# Shaping a minibinder against an ABM domain-containing protein

The target is an ABM domain-containing protein.

Target sequence: MDINHGFHATMTAQPGKGDALVELLLNAPALSNSDCVVFLVGRSAANSDVVFVTEGWTSQEAHGRFFASEAAKAYIAQFGPLVDGDAQYVDEVPVGGKAAIK

Starting binder sequence: MIEEAIKLAEESIERLKRIYRENPELPPEFYWGFLMALNYVKRVLKTALPKGKVSKEDIQNMKDILRVFSDEPLFEKIADEMIEILDKLEKQ

The two are predicted to dock like this:
Amino acid sequence: MDINHGFHATMTAQPGKGDALVELLLNAPALSNSDCVVFLVGRSAANSDVVFVTEGWTSQEAHGRFFASEAAKAYIAQFGPLVDGDAQYVDEVPVGGKAAIK
Amino acid sequence: MIEEAIKLAEESIERLKRIYRENPELPPEFYWGFLMALNYVKRVLKTALPKGKVSKEDIQNMKDILRVFSDEPLFEKIADEMIEILDKLEKQ
Repeated sequence: MDINHGFHATMTAQPGKGDALVELLLNAPALSNSDCVVFLVGRSAANSDVVFVTEGWTSQEAHGRFFASEAAKAYIAQFGPLVDGDAQYVDEVPVGGKAAIK
Repeated sequence: MIEEAIKLAEESIERLKRIYRENPELPPEFYWGFLMALNYVKRVLKTALPKGKVSKEDIQNMKDILRVFSDEPLFEKIADEMIEILDKLEKQ
């Protein structure tokens, strides 16, 4: 399974909404998309309202097709009341490694 | 032309933030959706900049994303301007 596009996101939840943000991420439609190979959610050990997401996709084009879908639109709308400010993204070209993701 | 599109995306994000500040009745869902769309467009264009071109599929996806997330009338002009510059990139 080839991973040719990835990114890291950092999102800050509204105060006290870190649990809700994590729950929304763990129910992402991307989790059932065969082009989404890596979807890892973590929390800052120092501030549980800061959430990290690592995604790996078979291609940037496949991620774009997902993002344009009605399922993605409905899902992304739910972040509005949960997130404080902007998400920070770093795009990457995956080169290798090991992941143990269910 | 890619640099010009990146600059317009950056300006569009700032314009969106101003619209949201000036219209407190707007649902945060609409704001965040369109903010995500504009940031996606900016990121794809920045990734393409060292390559000197943007793939046809990436252009189509960016336009589709802008359309999907711009249902709010206050965002329509921003979306139209971004789509117009993406159309120009496609023809270059």

All structures and effects described here are computed predictions, and none has been confirmed by experiment.

## Helix 2 and its surroundings

The first candidate carries Y40L and V44N in the binder's helix 2. Y40 rests against the target's H63, G64 and F67, while V44 meets target Q60. The predicted effect is strongly negative, and the starting design remains the current lead. No reliable binding arrangement emerges. Leucine may cover this helical patch less well than an aromatic ring, although V44N could also be responsible.

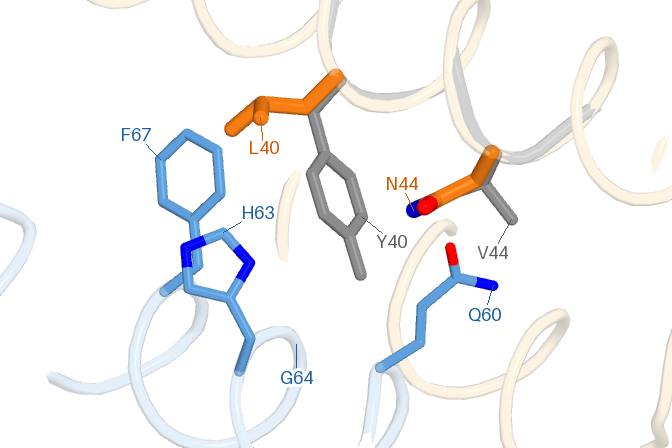
Y40L and V44N are overlaid on the earlier pose near target Q60, H63, G64 and F67, with old side chains gray, new ones orange and target residues blue. Dashes in these pictures mark polar contacts in a single prediction; some don't hold up in repeat predictions, and the text doesn't count them.

Next, P73K replaces a proline in binder helix 4 that has no lasting contact with the target. The mutation is predicted to be helpful and joins the current lead. The lysine finds no steady partner either, so contacts do not explain the gain.

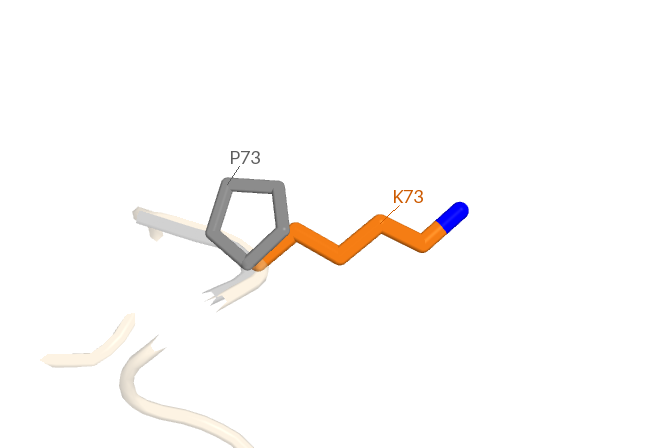
P73K is shown with no target residue close enough to draw.

E29D, A37R, Y40F and N61G come together. Binder E29 lies against target A77 and P81, A37 grazes target F67, and Y40 covers its helical patch. Binder N61 hydrogen-bonds to the backbone of target E61 and touches G64 and R65. The set is predicted to destabilize the complex severely and is dropped. The binder cannot be placed with confidence, perhaps because arginine crowds the interface or glycine weakens helix 3.

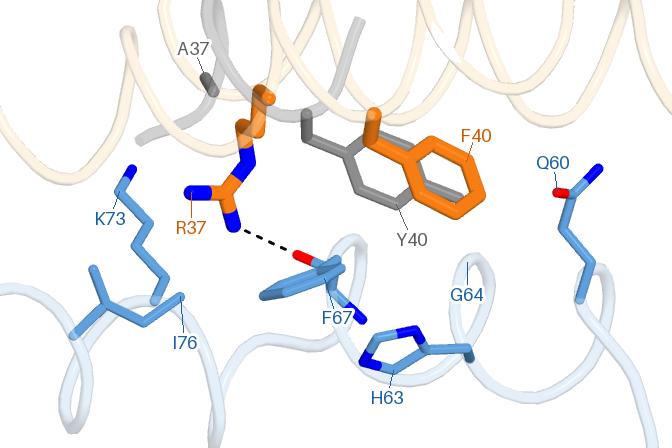
Y40F and A37R appear with target residues including H63, G64, F67 and I76.

R18K in helix 1 and N39T in helix 2 alter binder residues that lack steady target contacts. Their predicted effect is positive, and both are carried forward. K18 remains unengaged, while T39 now touches target Y89. Threonine's methyl group may suit that ring, though the pairing leaves the credit uncertain.

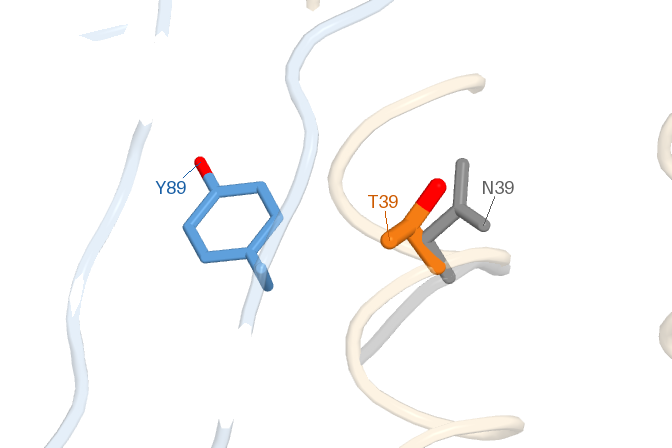
N39T is shown beside target Y89.

Another candidate combines E29R, Y40D, D64M and D71E. Binder E29 and Y40 sit against the target's helices as before, D64 brushes target A68, and D71 forms a salt bridge with target K73. This combination is predicted to be very harmful and is discarded. It gives no dependable model of the complex. Burying aspartate's charge beside target F67 is one plausible cost.

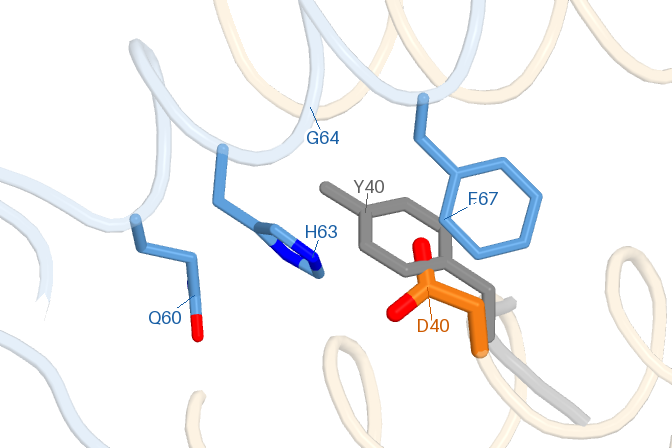
Y40D is overlaid on the earlier pose near target Q60, H63, G64 and F67.

E29A, Y40Q, R43H and I65T revisit the binder positions facing target P81 and F67 and add two others. Binder R43 lies along target Y89 and pairs with D91, while I65 touches target F67 and A68. The predicted effect is sharply negative, so the current lead stands. With the binder's placement uncertain, the loss of either the tyrosine ring or the salt bridge could be to blame.

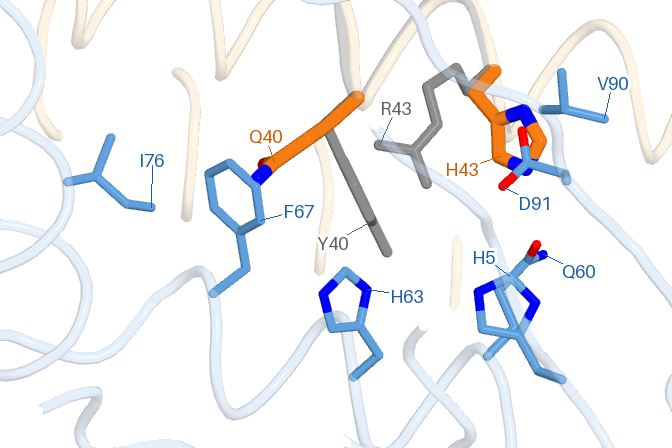
Y40Q and R43H are overlaid on the earlier pose among target residues including H63, F67 and D91.

## The surface around target I76 and Y89

The next mutations are G33S, M36E, D58N and I65T. Binder G33 skims target I76, M36 contacts target I76 and Y89, and I65 meets target F67 and A68. Binder D58 hydrogen-bonds to target Q60 but sits against the similarly charged E61. Together they are predicted to stabilize the complex, and all four enter the current lead.

E36 keeps methionine's contacts and adds a hydrogen bond to target Y89, while N58 bonds to both target Q60 and E61. S33 makes only glancing contacts, and T65 retains target F67 but not A68. Elsewhere, binder V68 loses its backbone hydrogen bond to target K73, and binder F69 leaves target F67 and K73. The new bonds and the relief of charge repulsion may outweigh these losses. I65T also belonged to the previous candidate, which shows how little a group's outcome says about each member.

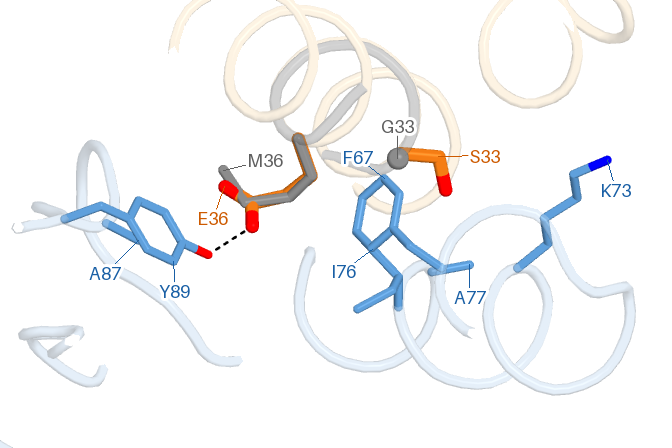
M36E and G33S appear with target residues including K73, I76, A77 and Y89.

L35K and E36F follow. Binder L35 has only a faint contact with target D86, and E36 holds its new bond to target Y89. The pair is predicted to be harmful and is not kept. K35 gains a salt bridge to target D86, and F36 nestles against target F67, I76 and Y89. However, phenylalanine cannot make the hydrogen bond, and binder P28 and E29 lose contacts around target G80 and P81, which may cost more than the additions supply.

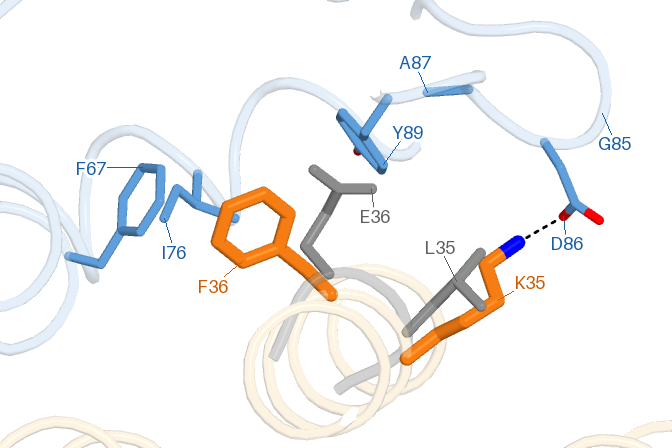
E36F and L35K are shown with target residues including F67, I76, D86 and Y89.

W32V is paired with T47I. Binder W32 spreads across target I76, F79, G80, V83, D86 and A87, and hydrogen-bonds to the I76 backbone. Binder T47 bonds to target Q60 and touches D91. A large negative effect is predicted, and neither mutation is retained. No trustworthy bound structure results. Both replacements lack side-chain hydrogen bonding, and valine is probably too small for tryptophan's broad site.

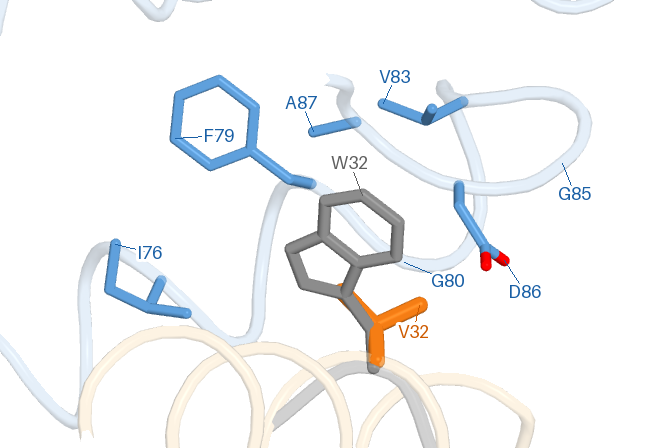
W32V is overlaid on the earlier pose near target residues including I76, F79, G80 and V83.

## The polar edge at target D91 and Q60

R43M alone replaces the binder arginine that lies against target Y89 and forms a salt bridge with D91. It is predicted to destabilize the complex greatly, so arginine stays. Methionine touches target F7, Y89, V90 and D91, but the salt bridge disappears and binder W32 loses target D86. Wider nonpolar contact apparently cannot replace the charge pair.

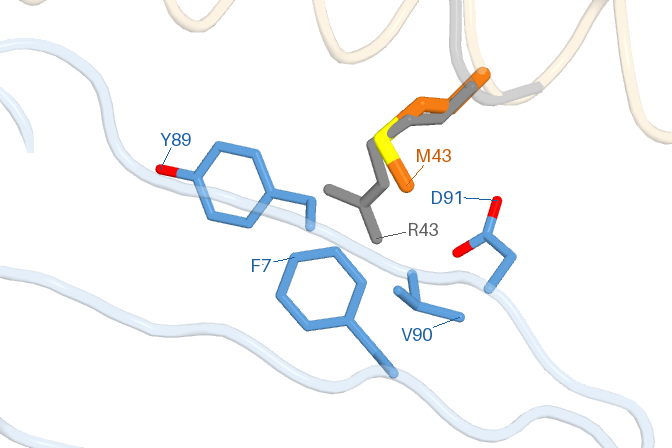
R43M is shown with target F7, Y89, V90 and D91.

T47N changes the binder threonine that bonds to target Q60 and rests against D91. The mutation is predicted to be harmless but brings no clear gain, and the current lead keeps threonine. Asparagine preserves both interactions, although binder N58 loses its own bond to target Q60. Either small polar side chain seems to serve here.

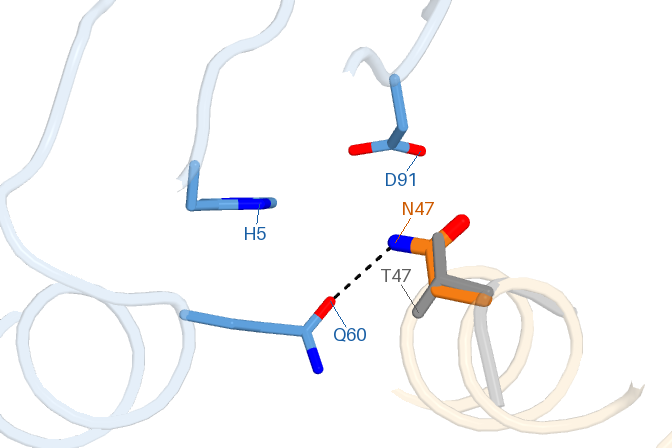
T47N appears beside target H5, Q60 and D91.

## Across the target's helices and strand

E29M and N58H affect opposite ends of the interface. Binder E29 touches target A77 and P81, while N58 bonds to target Q60 and E61. This candidate is predicted to be highly harmful and is set aside. Its binding geometry is unresolved. Histidine may fit the polar site poorly, but a cost from E29M is also possible.

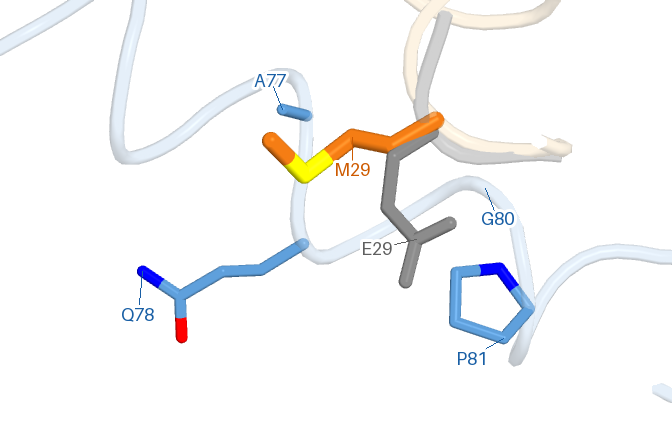
E29M is overlaid on the earlier pose near target A77, Q78, G80 and P81.

P28V, W32V, N58M and V68L are tried together. Binder P28 meets target G80 and P81, W32 spans the patch around target F79, N58 bonds to target Q60 and E61, and V68 touches target K73. The predicted effect is negative, leaving the current lead unchanged. V28 keeps proline's contacts, and L68 reaches target E70 and makes a backbone hydrogen bond to K73. Yet V32 retains only target G80, and M58 touches its partners without bonding to them. Those losses probably outweigh the gains.

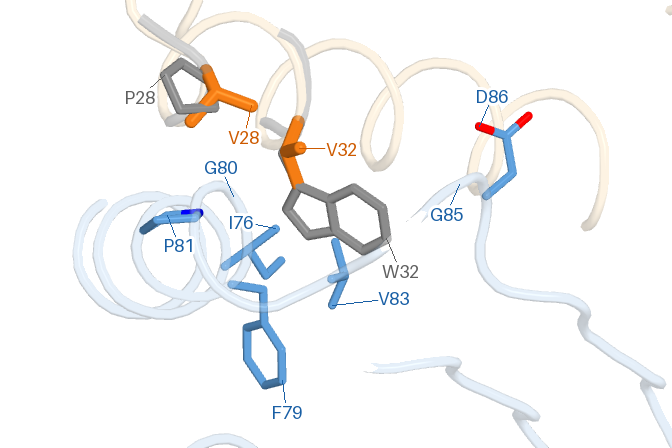
W32V and P28V are shown with target residues including I76, F79, G80 and P81.

R43Y puts an aromatic ring where the binder's arginine meets target Y89 and D91. Strong destabilization is predicted, and the mutation is rejected. Tyrosine contacts both residues and hydrogen-bonds to the backbone of target Y89. Like methionine, however, it offers target D91 no positive charge, which again points to the salt bridge.

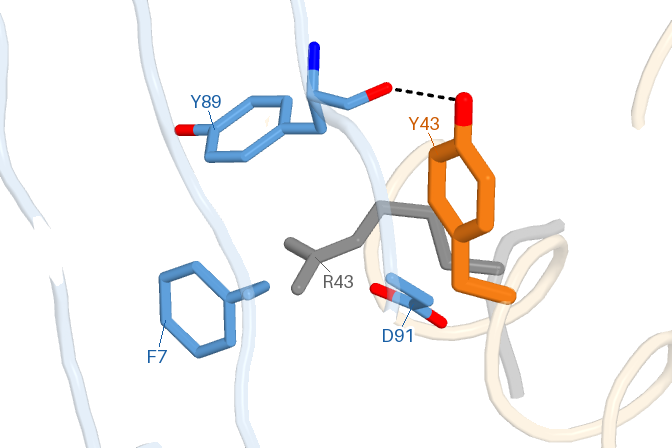
R43Y appears with target F7, Y89 and D91.

E36K reverses the charge of the binder glutamate that touches target I76 and bonds to Y89. The predicted effect is strongly negative, so glutamate remains. The complex cannot be modelled reliably. Since methionine and phenylalanine both allow a defined interface, the trouble likely goes beyond a lost hydrogen bond to a poorly accommodated positive charge.

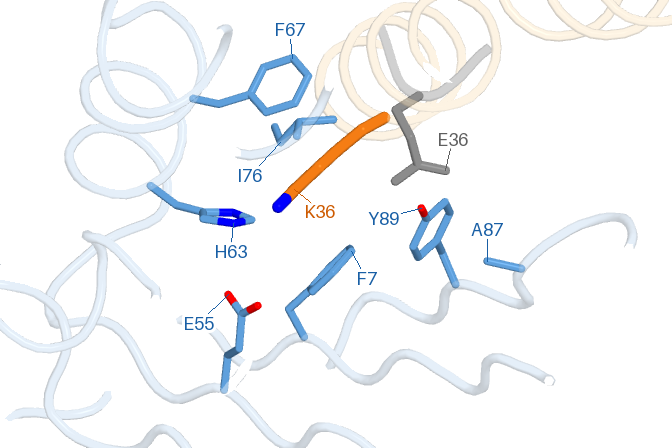
E36K is shown among target residues including F67, I76 and Y89.

W32Y, K46P, D64N and T65I form the next candidate. Binder W32 occupies its broad patch, K46 has no steady partner, D64 lightly brushes target A68 and K73, and T65 touches target F67. The group is predicted to be harmful and is not adopted. P46 and N64 contribute little contact, and I65 regains target A68. Y32 covers much of tryptophan's site but loses target D86, A87 and the backbone bond to I76, while binder P28 slips off target G80 and P81. The smaller ring may be responsible, or proline may distort helix 2.

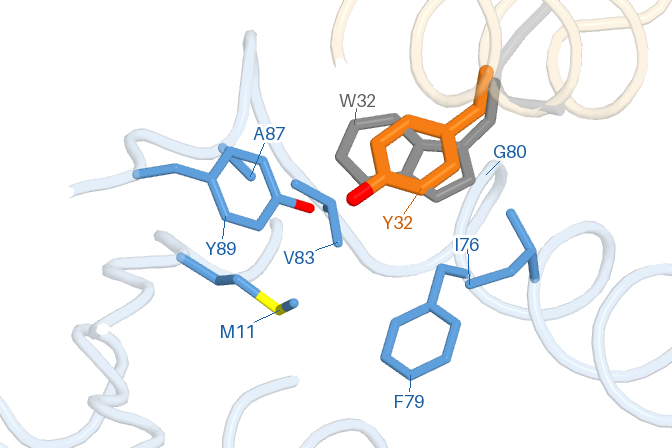
W32Y appears with target residues including I76, F79, G80 and V83.

## The whole interface

The best design carries R18K, G33S, M36E, N39T, D58N, I65T and P73K, and is predicted to form a far more favorable complex than the starting binder.

Final binder sequence: MIEEAIKLAEESIERLKKIYRENPELPPEFYWSFLEALTYVKRVLKTALPKGKVSKENIQNMKDTLRVFSDEKLFEKIADEMIEILDKLEKQ

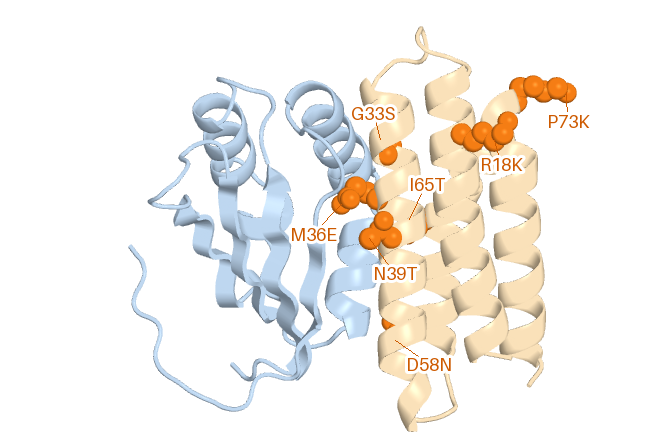
The final complex shows the target in pale blue and the binder in pale orange, with side chains that differ from the start as orange spheres.

The predictions favor an interface carried by binder helices 2 and 3. Single mutations give the clearest guidance. Position 43 favors arginine opposite target D91 over methionine or tyrosine. Position 36 favors glutamate, which bonds to target Y89, over lysine. Position 47 accepts either threonine or asparagine beside target Q60.

Combined mutations give more tentative support to tryptophan at binder position 32, covering the nonpolar patch around target I76 and F79, and to tyrosine at 40 against target H63, G64 and F67. They also favor threonine at 39 beside target Y89, and a neutral hydrogen-bonding asparagine at 58 beside target Q60 and E61. Every candidate that replaces binder E29 fares poorly, but none isolates it.

The predictions argue against shrinking the aromatic anchors, placing a positive charge at binder position 36, or giving up the salt bridge to target D91 for extra nonpolar contact.